The target is the head-tail connector protein of Limosilactobacillus, possibly one domain of it: MTVKSLTKFSADQVFMDNLKNYCKIDQNFDDDILIMMVDSAATLIATAISEGSNANLYYNEPRFKIAIMKQVKEDYYERGITADSYRPELSTGINGIINQLRSESSDEN

The starting binder is a nanobody, numbered sequentially like the target: QVQLVETGGGLVQPGGSLRLSCTASGFTSSINYMTWYRQAPGKQRELVAVIITKSGLTNYTDSVRGRFTISRDNTKNMVYLQMNSLKPEDTAVYYCNVSGSDSWGQGTQVTVSS

A model of the two together, with the target as the first chain:
């Protein structure tokens, strides 16, 4: 156990179990990598919603949790870089979630 | 076959800096993430840092956070580990790895002593 959780998501064992089920991972060999991938994905997705925001602000938002799981699955299993020169930082499969959460955070504060 | 070559190790005094490099070649598929591990004598290999190649996001084990920086060259499948404020506890053989491959290089020795 050499990796400390940086977000509430990777510290939440129920979330990590759900993530492993979503990714169809039935072993523990990659648990440290998965913690690091979750924290990295959470940070990137939070910044994509609102620049520099703390990912823990979204801990109670189910759509944010789904976005993390989709992103980590892609990072863990994706066969590779698309053959072309450009590749988005985040999975295109979570763009809808990001756009929804952006529009909700654009209130008059 | 995946081939990994680590370089940049050496002998440094506490507080010193080193920059490790890893060249990864021989893939049949692209690299999804790259990692640095280290192994001290008589200890198990431990995870140090990870970089997600597509997003560029990084993460670190707590013992090195704020002192080490993992980075990569997108065009060359190279990964780096900048190690600052080195401590005797950082003494180990450092290995890179790609996407959980079973292939390992020879590693590069980092020795931190006064």
């Amino acid at each position: 156990m050499t990796v400390k959780s940086l977000t509430k998501f990777s510290a939440d064992q129920v979330f990590m179990d759900n993530l492993k089920n979503y990714c169809k991972i039935d072993q523990n060999f990659d648990d440290d990598i998965l913690i690091m991938m979750v924290d990295s994905a959470a940070t990137l997705i939070a910044t994509a919603i609102s620049e520099g925001s703390n990912a823990n602000l979204y801990y109670n938002e189910p759509r944010f949790k789904i976005a993390i799981m989709k992103q980590v699955k892609e990072d863990y299993y994706e066969r590779g870089i698309t053959a072309d020169s450009y590749r988005p930082e985040l999975s295109t499969g979570i763009n809808g979630i990001i756009n929804q959460l952006r529009s909700e955070s654009s209130d008059e504060n | 076959q995946v081939q990994l070559v680590e370089t940049g190790g050496g002998l440094v005094q506490p507080g010193g800096s080193l920059r490790l490099s890893c060249t990864a070649s021989g893939f049949t598929s692209s690299i999804n993430y790259m990692t640095w591990y280290r192994q001290a004598p008589g200890k198990q290999r431990e995870l140090v840092a990870v970089i997600i190649t597509k997003s560029g996001l990084t993460n670190y084990t707590d013992s090195v956070r704020g002192r080490f920086t993992i980075s990569r060259d997108n065009t060359k499948n190279m990964v780096y580990l900048q190690m600052n404020s080195l401590k005797p506890e950082d003494t180990a053989v450092y290995y890179c790895n790609v996407s959980g491959s079973d292939s390992w290089g020879q590693g590069t020795q980092v020795t931190v002593s006064s």

All structures and outcomes here come from computer prediction, not from experiment.

The first trial puts aspartate in place of the binder's Asn32, in CDR1, and isoleucine in place of Leu57, in CDR2. The asparagine hydrogen-bonds to the backbone of target Glu78, and the leucine rests against target Ser40 and Leu44. Predicted binding suffers badly, and no reliable pose emerges. Aspartate cannot donate a hydrogen bond as an amide does, which may matter, but the two changes cannot be separated.

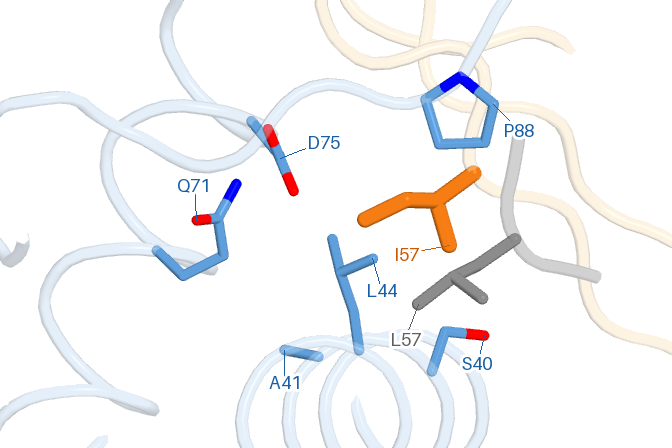
Isoleucine in place of Leu57 near target Ser40 and Leu44, with the old side chain gray, the new one orange and target residues blue. In every panel, a dashed line is a polar contact in that particular model; some don't hold up in repeat predictions, and the text doesn't count them.

The second trial puts glutamate in place of Lys54, which forms a salt bridge with target Glu74, and phenylalanine in place of Leu57. Modelled binding drops steeply, leaving the binder's position uncertain. Charge reversal would turn the salt bridge into a repulsion, though the bulky ring may also contribute.

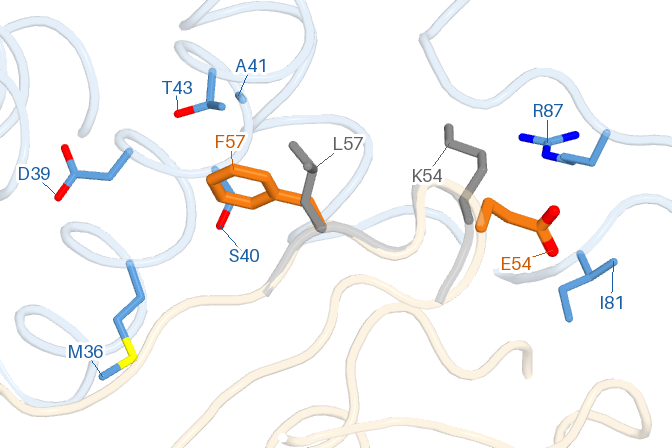
Glutamate 54 and phenylalanine 57, laid onto the earlier pose near target Ser40, Ile81 and Arg87.

Next, alanine replaces both Ser55 and Asn59 in CDR2. The serine only grazes target Glu89, while the asparagine lies against target Met36 and hydrogen-bonds to its backbone. By the model's reckoning, this variant is a far weaker binder than the incumbent, the best design so far. It has no dependable pose, and the missing amide is the likelier cause.

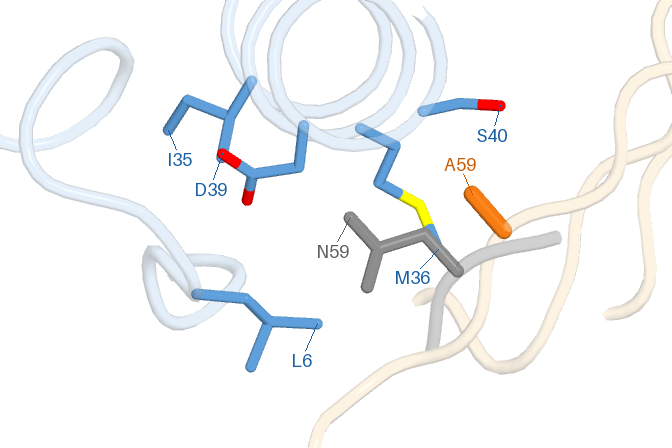
Alanine in place of Asn59, near target Met36 and Ser40.

The fourth trial puts threonine in place of Ser30, leucine in place of Ile52 and asparagine in place of Ser55. Ser30 hydrogen-bonds to the backbone of target Arg79, and Ile52 meets target Met37 and Asp75. These changes leave a weaker predicted binder that cannot be placed with confidence. Leucine's different branching may fit poorly, but no change is isolated.

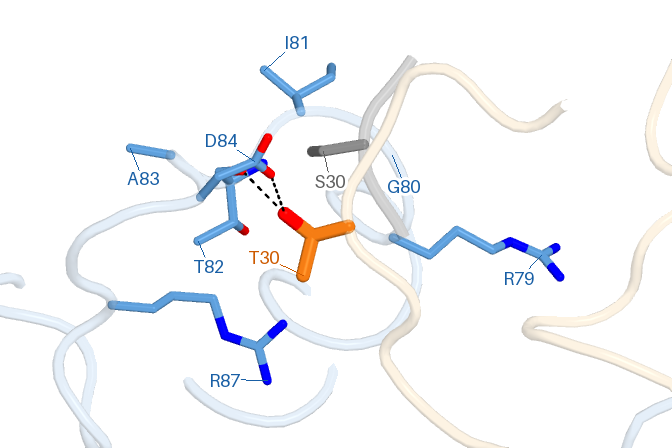
Threonine in place of Ser30, near target Arg79, Gly80 and Ile81.

The fifth trial tests threonine in place of Ser30 alone, at the same bond to target Arg79. The binder's computed hold is essentially unchanged, and the incumbent stays. Threonine keeps a hydroxyl and bonds to the backbone of target Gly80 instead, so the previous loss probably involves position 52 or 55.

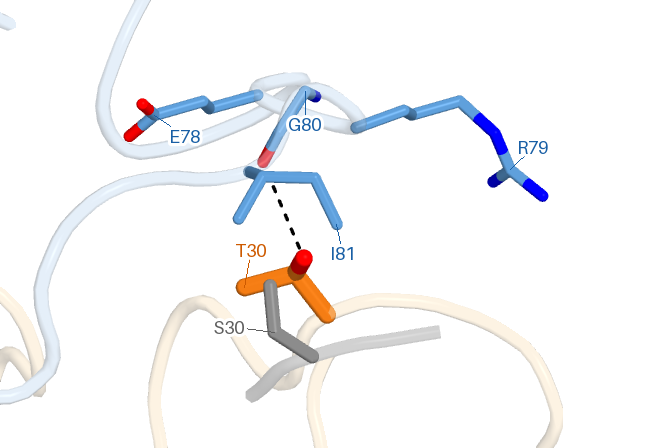
Threonine in place of Ser30, beside target Glu78 through Ile81.

The sixth trial puts glutamine in place of Ser30, tyrosine in place of Ser55, and isoleucine in place of Val50, a CDR2 residue touching target Ile33 and Met36. The variant is predicted to be a weaker binder, with no trustworthy pose. All three side chains grow, but the contacts do not reveal which is responsible.

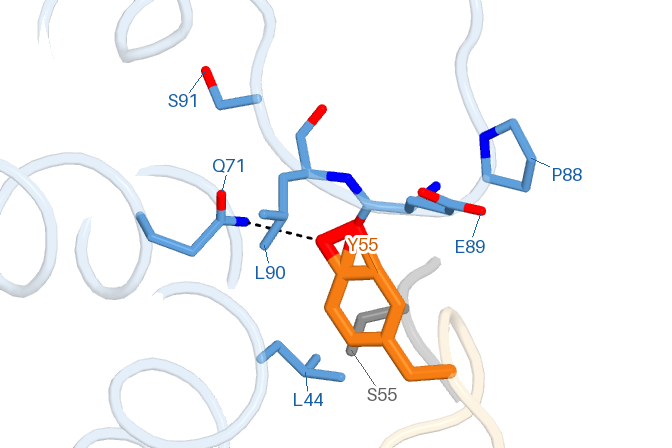
Tyrosine in place of Ser55, near target Pro88 and Glu89.

The seventh trial puts threonine in place of the binder's Tyr33, whose ring lies against target Ile33 and Met37. With this lone change, predicted binding suffers severely, and no convincing pose remains. Threonine is probably too short to cover this hydrophobic patch.

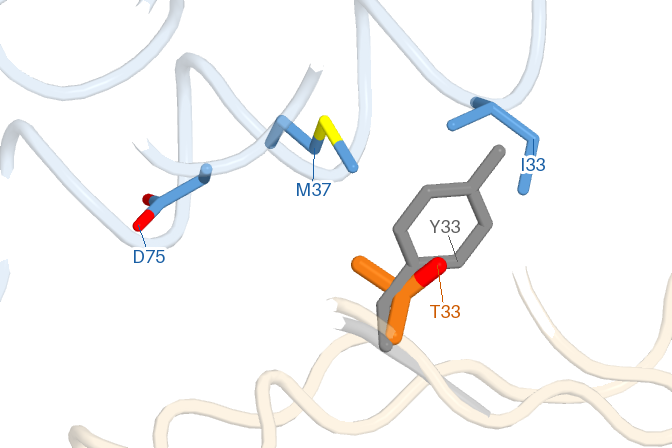
Threonine in place of Tyr33, laid onto the earlier pose near target Ile33 and Met37.

The eighth trial puts leucine in place of Ile31, which has no steady contact, phenylalanine in place of Tyr33 and leucine in place of Val50. The latter two old residues share the patch of target Ile33, Met36 and Met37. Modelled binding rises, and this variant becomes the incumbent.

Leu31 makes a backbone-to-backbone hydrogen bond with target Gly80. Phe33 adds target Tyr76 to the ring's contacts, and Leu50 extends to Met37. The binder's Asn32 now leans on target Tyr76 and Tyr77, and its Thr35 on target Ile33, although CDR2 gives up contacts elsewhere with Met37 and Ser40. Fuller hydrophobic packing plausibly helps, but the credit belongs to the set.

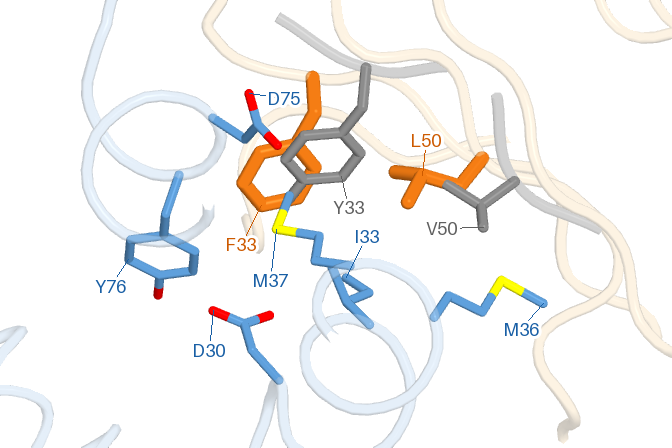
Phenylalanine 33 and leucine 50, with target Ile33, Met36, Met37 and Tyr76.

The ninth trial puts glutamate in place of Asn32, leucine in place of Lys54 and tryptophan in place of Asn59. In the incumbent, Asn32 bonds to the backbone of target Tyr76, Lys54 pairs with Glu74 despite the nearby positive Arg87, and Asn59 bonds to Met36 and Ser40. The model reckons the variant a much weaker binder than the incumbent and cannot place it reliably. Disrupting three polar anchors together probably costs too much.

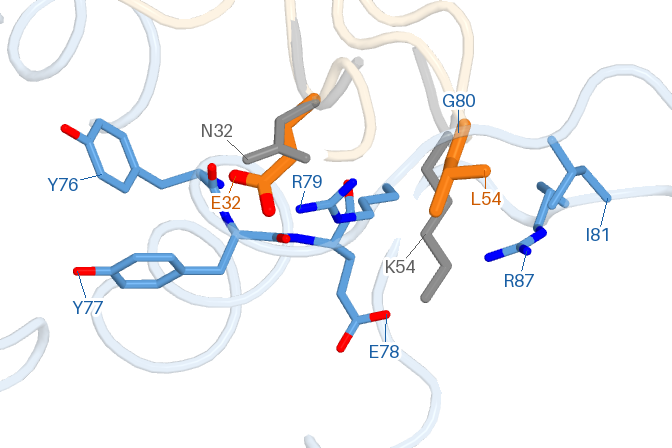
Glutamate 32 and leucine 54, laid onto the earlier pose near target Tyr76, Glu78 and Arg87.

The tenth trial puts valine in place of Leu57, which now touches target Leu44 and Glu89. This leaves a stronger predicted binder, and valine is carried forward. It meets the same two residues, so the contacts do not explain the gain; a compact side chain may simply sit more comfortably.

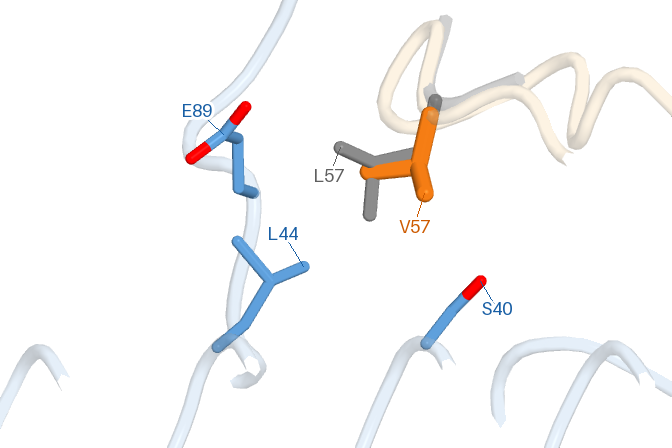
Valine in place of Leu57, near target Ser40, Leu44 and Glu89.

The eleventh trial puts leucine in place of Ser30 and valine in place of Thr53, in CDR2. Both old residues hydrogen-bond to the backbone of target Gly80, and the serine also nestles against Gly80 and Ile81. The binder's modelled hold is stronger, and both changes are kept. Leu30 covers target Gly80, Ile81 and Thr82 while its backbone bonds to Arg79, and Val53 rests on Gly80. Nonpolar contact with this loop apparently outweighs the lost hydroxyls, though neither change is tested alone.

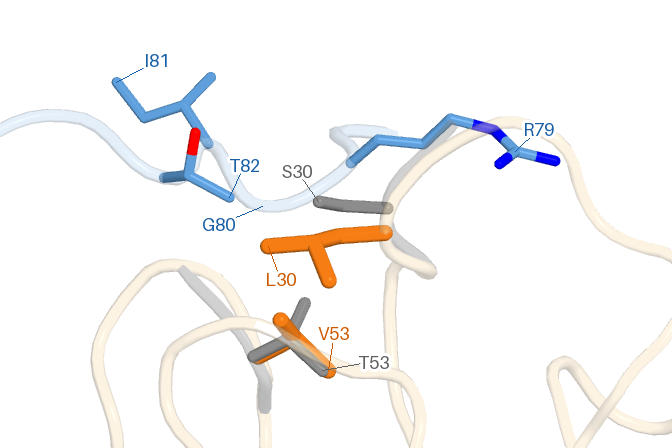
Leucine 30 and valine 53, with target Arg79 through Thr82.

The twelfth trial puts asparagine in place of Val57, beside target Leu44 and Glu89, and glutamine in place of Asn59, which bonds to Met36 and Ser40. The variant is expected to be a weaker binder. Asn57 gains a bond to the Glu89 backbone, but Gln59 loses both of its predecessor's, and the binder's Ser29 and Leu30 let go of target Arg79. The longer amide may be misplaced for bonding.

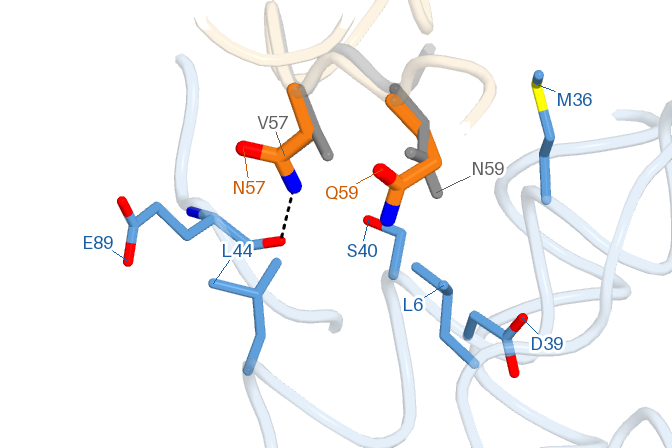
Asparagine 57 and glutamine 59, with target Met36, Ser40, Leu44 and Glu89.

The thirteenth trial puts isoleucine in place of Asn32, aspartate in place of Asn59 and alanine in place of Gly100. The asparagines bond to the backbones of target Tyr76 and Met36, while the CDR3 glycine brushes target Phe29 and Asp30. Predicted binding suffers heavily, and the pose is unresolved. Neither replacement for asparagine can donate a side-chain hydrogen bond, a plausible but unisolated cause.

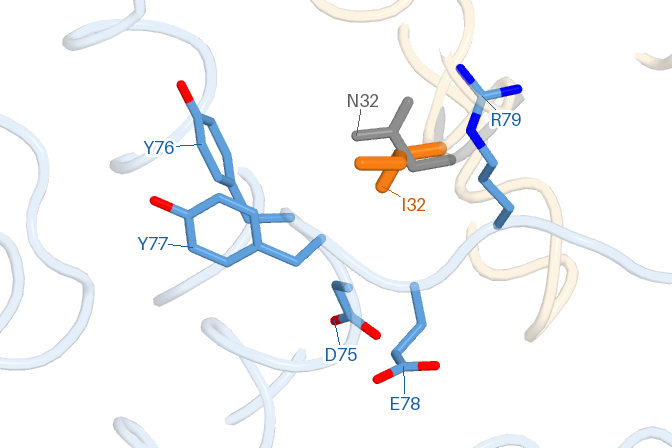
Isoleucine in place of Asn32, laid onto the earlier pose near target Tyr76 and Tyr77.

The fourteenth trial puts isoleucine in place of Thr35, which touches target Ile33, and histidine in place of both Val57 and Thr58, the latter scarcely meeting target Ser40. Computed binding drops sharply. The new residues keep the old contacts, His57 bonds to the backbone of target Glu89, and Lys54 gains a salt bridge with target Glu78. However, Ser29 loses its bond to target Arg79, and Asn59 its bond to Ser40. The added bulk may nudge the binder out of register.

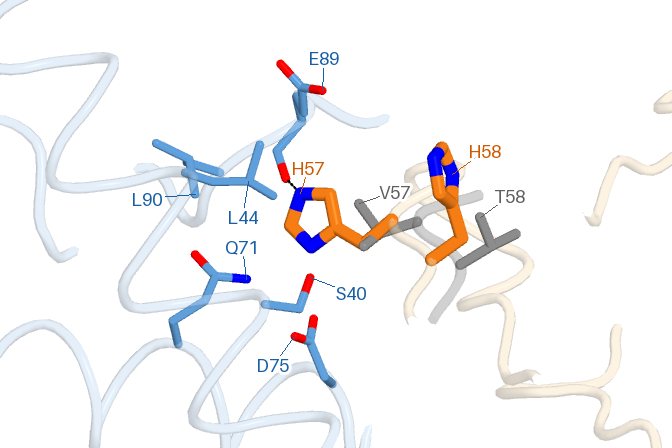
Histidines 57 and 58, near target Ser40, Leu44 and Glu89.

The fifteenth trial puts tyrosine in place of Leu50, which sits on target Ile33, Met36 and Met37. By the model's reckoning, this is a far weaker binder than the incumbent. It adopts a different pose, with the tyrosine against target Val3, Leu6 and Met36. The ring is probably too large for leucine's space.

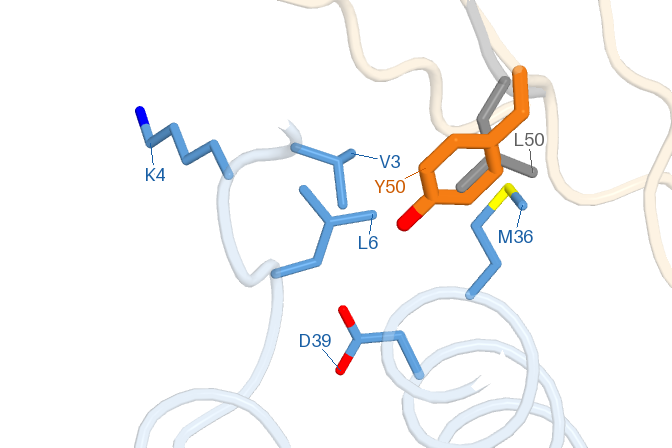
Tyrosine in place of Leu50 near target Val3, Leu6 and Met36, with the old binder laid onto the new pose.

The sixteenth trial puts tyrosine in place of Ser29, glutamate in place of Thr35 and arginine in place of Ser101. Ser29 bonds to target Arg79, Thr35 touches target Ile33, and Ser101, in CDR3, skims target Phe29. The changes leave a much weaker predicted binder without a credible pose. A charge beside hydrophobic Ile33 could be costly, as could losing the serine's bond.

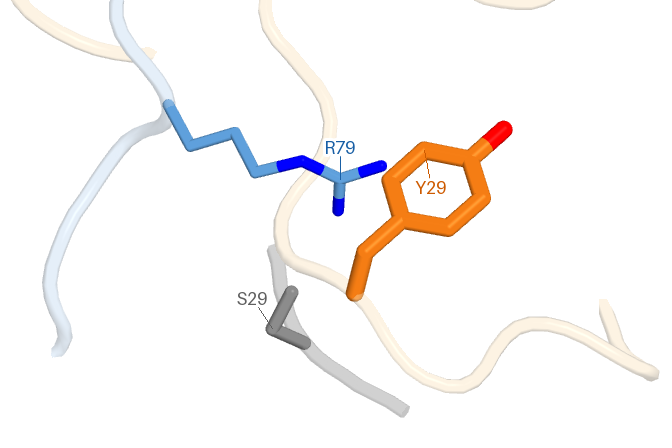
Tyrosine in place of Ser29, laid onto the earlier pose near target Arg79.

The seventeenth trial puts tryptophan in place of Phe33, which touches target Ile33, Met37 and Tyr76, and valine in place of Leu50, on target Ile33, Met36 and Met37. The binder's predicted hold is far weaker. Trp33 keeps the ring's contacts and adds target Asp30, but Val50 retains only Met36. Since the starting valine also reached Ile33, the larger ring may be holding it away.

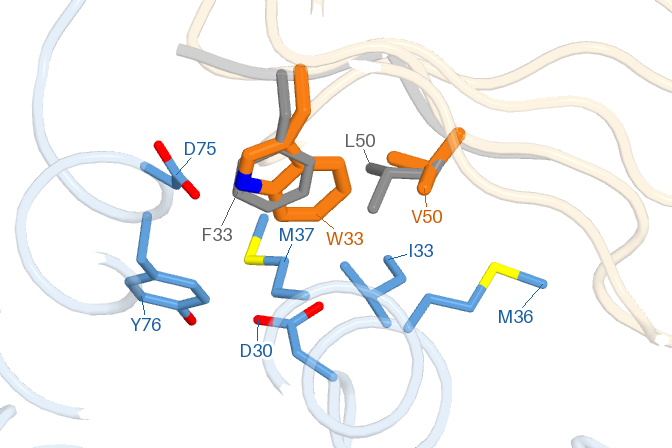
Tryptophan 33 and valine 50, with target Asp30, Ile33, Met36, Met37 and Tyr76.

The best design overall comes from the eleventh trial and carries Leu30, Leu31, Phe33, Leu50, Val53 and Val57. It is predicted to bind far better than the start, with a confidently modelled interface.

Its sequence is: QVQLVETGGGLVQPGGSLRLSCTASGFTSLLNFMTWYRQAPGKQRELVALIIVKSGVTNYTDSVRGRFTISRDNTKNMVYLQMNSLKPEDTAVYYCNVSGSDSWGQGTQVTVSS

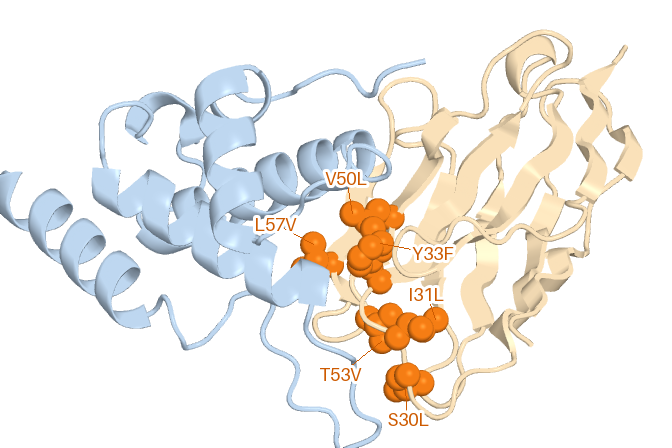
The final complex, with the target pale blue, the binder pale orange and side chains that differ from the start as orange spheres.

For this target, the predictions favor closely fitted hydrophobic cover of its helical patch of Ile33, Met36 and Met37. The binder supplies this with a single aromatic ring at 33 and leucine at 50, supported by Thr35, Ile52 and the framework's Leu47. They also favor nonpolar side chains at binder positions 30 and 53 against the target's Gly80 loop, backbone bonds to that loop from 30 and 31, and a compact valine at 57 beside target Leu44.

Around this core, the predictions favor keeping the binder's polar anchors: Ser29 for target Arg79, Asn32 for the Tyr76 backbone, Lys54 for Glu74, and Asn59 for Met36 and Ser40. Every variant altering one fares worse, though always alongside other changes. The clearest things to avoid are a residue as small as threonine at binder position 33 and one as large as tyrosine at 50. Less certainly, the predictions also disfavor tryptophan at 33, bulky or polar residues at 57, and new acidic side chains at 32, 35, 54 or 59.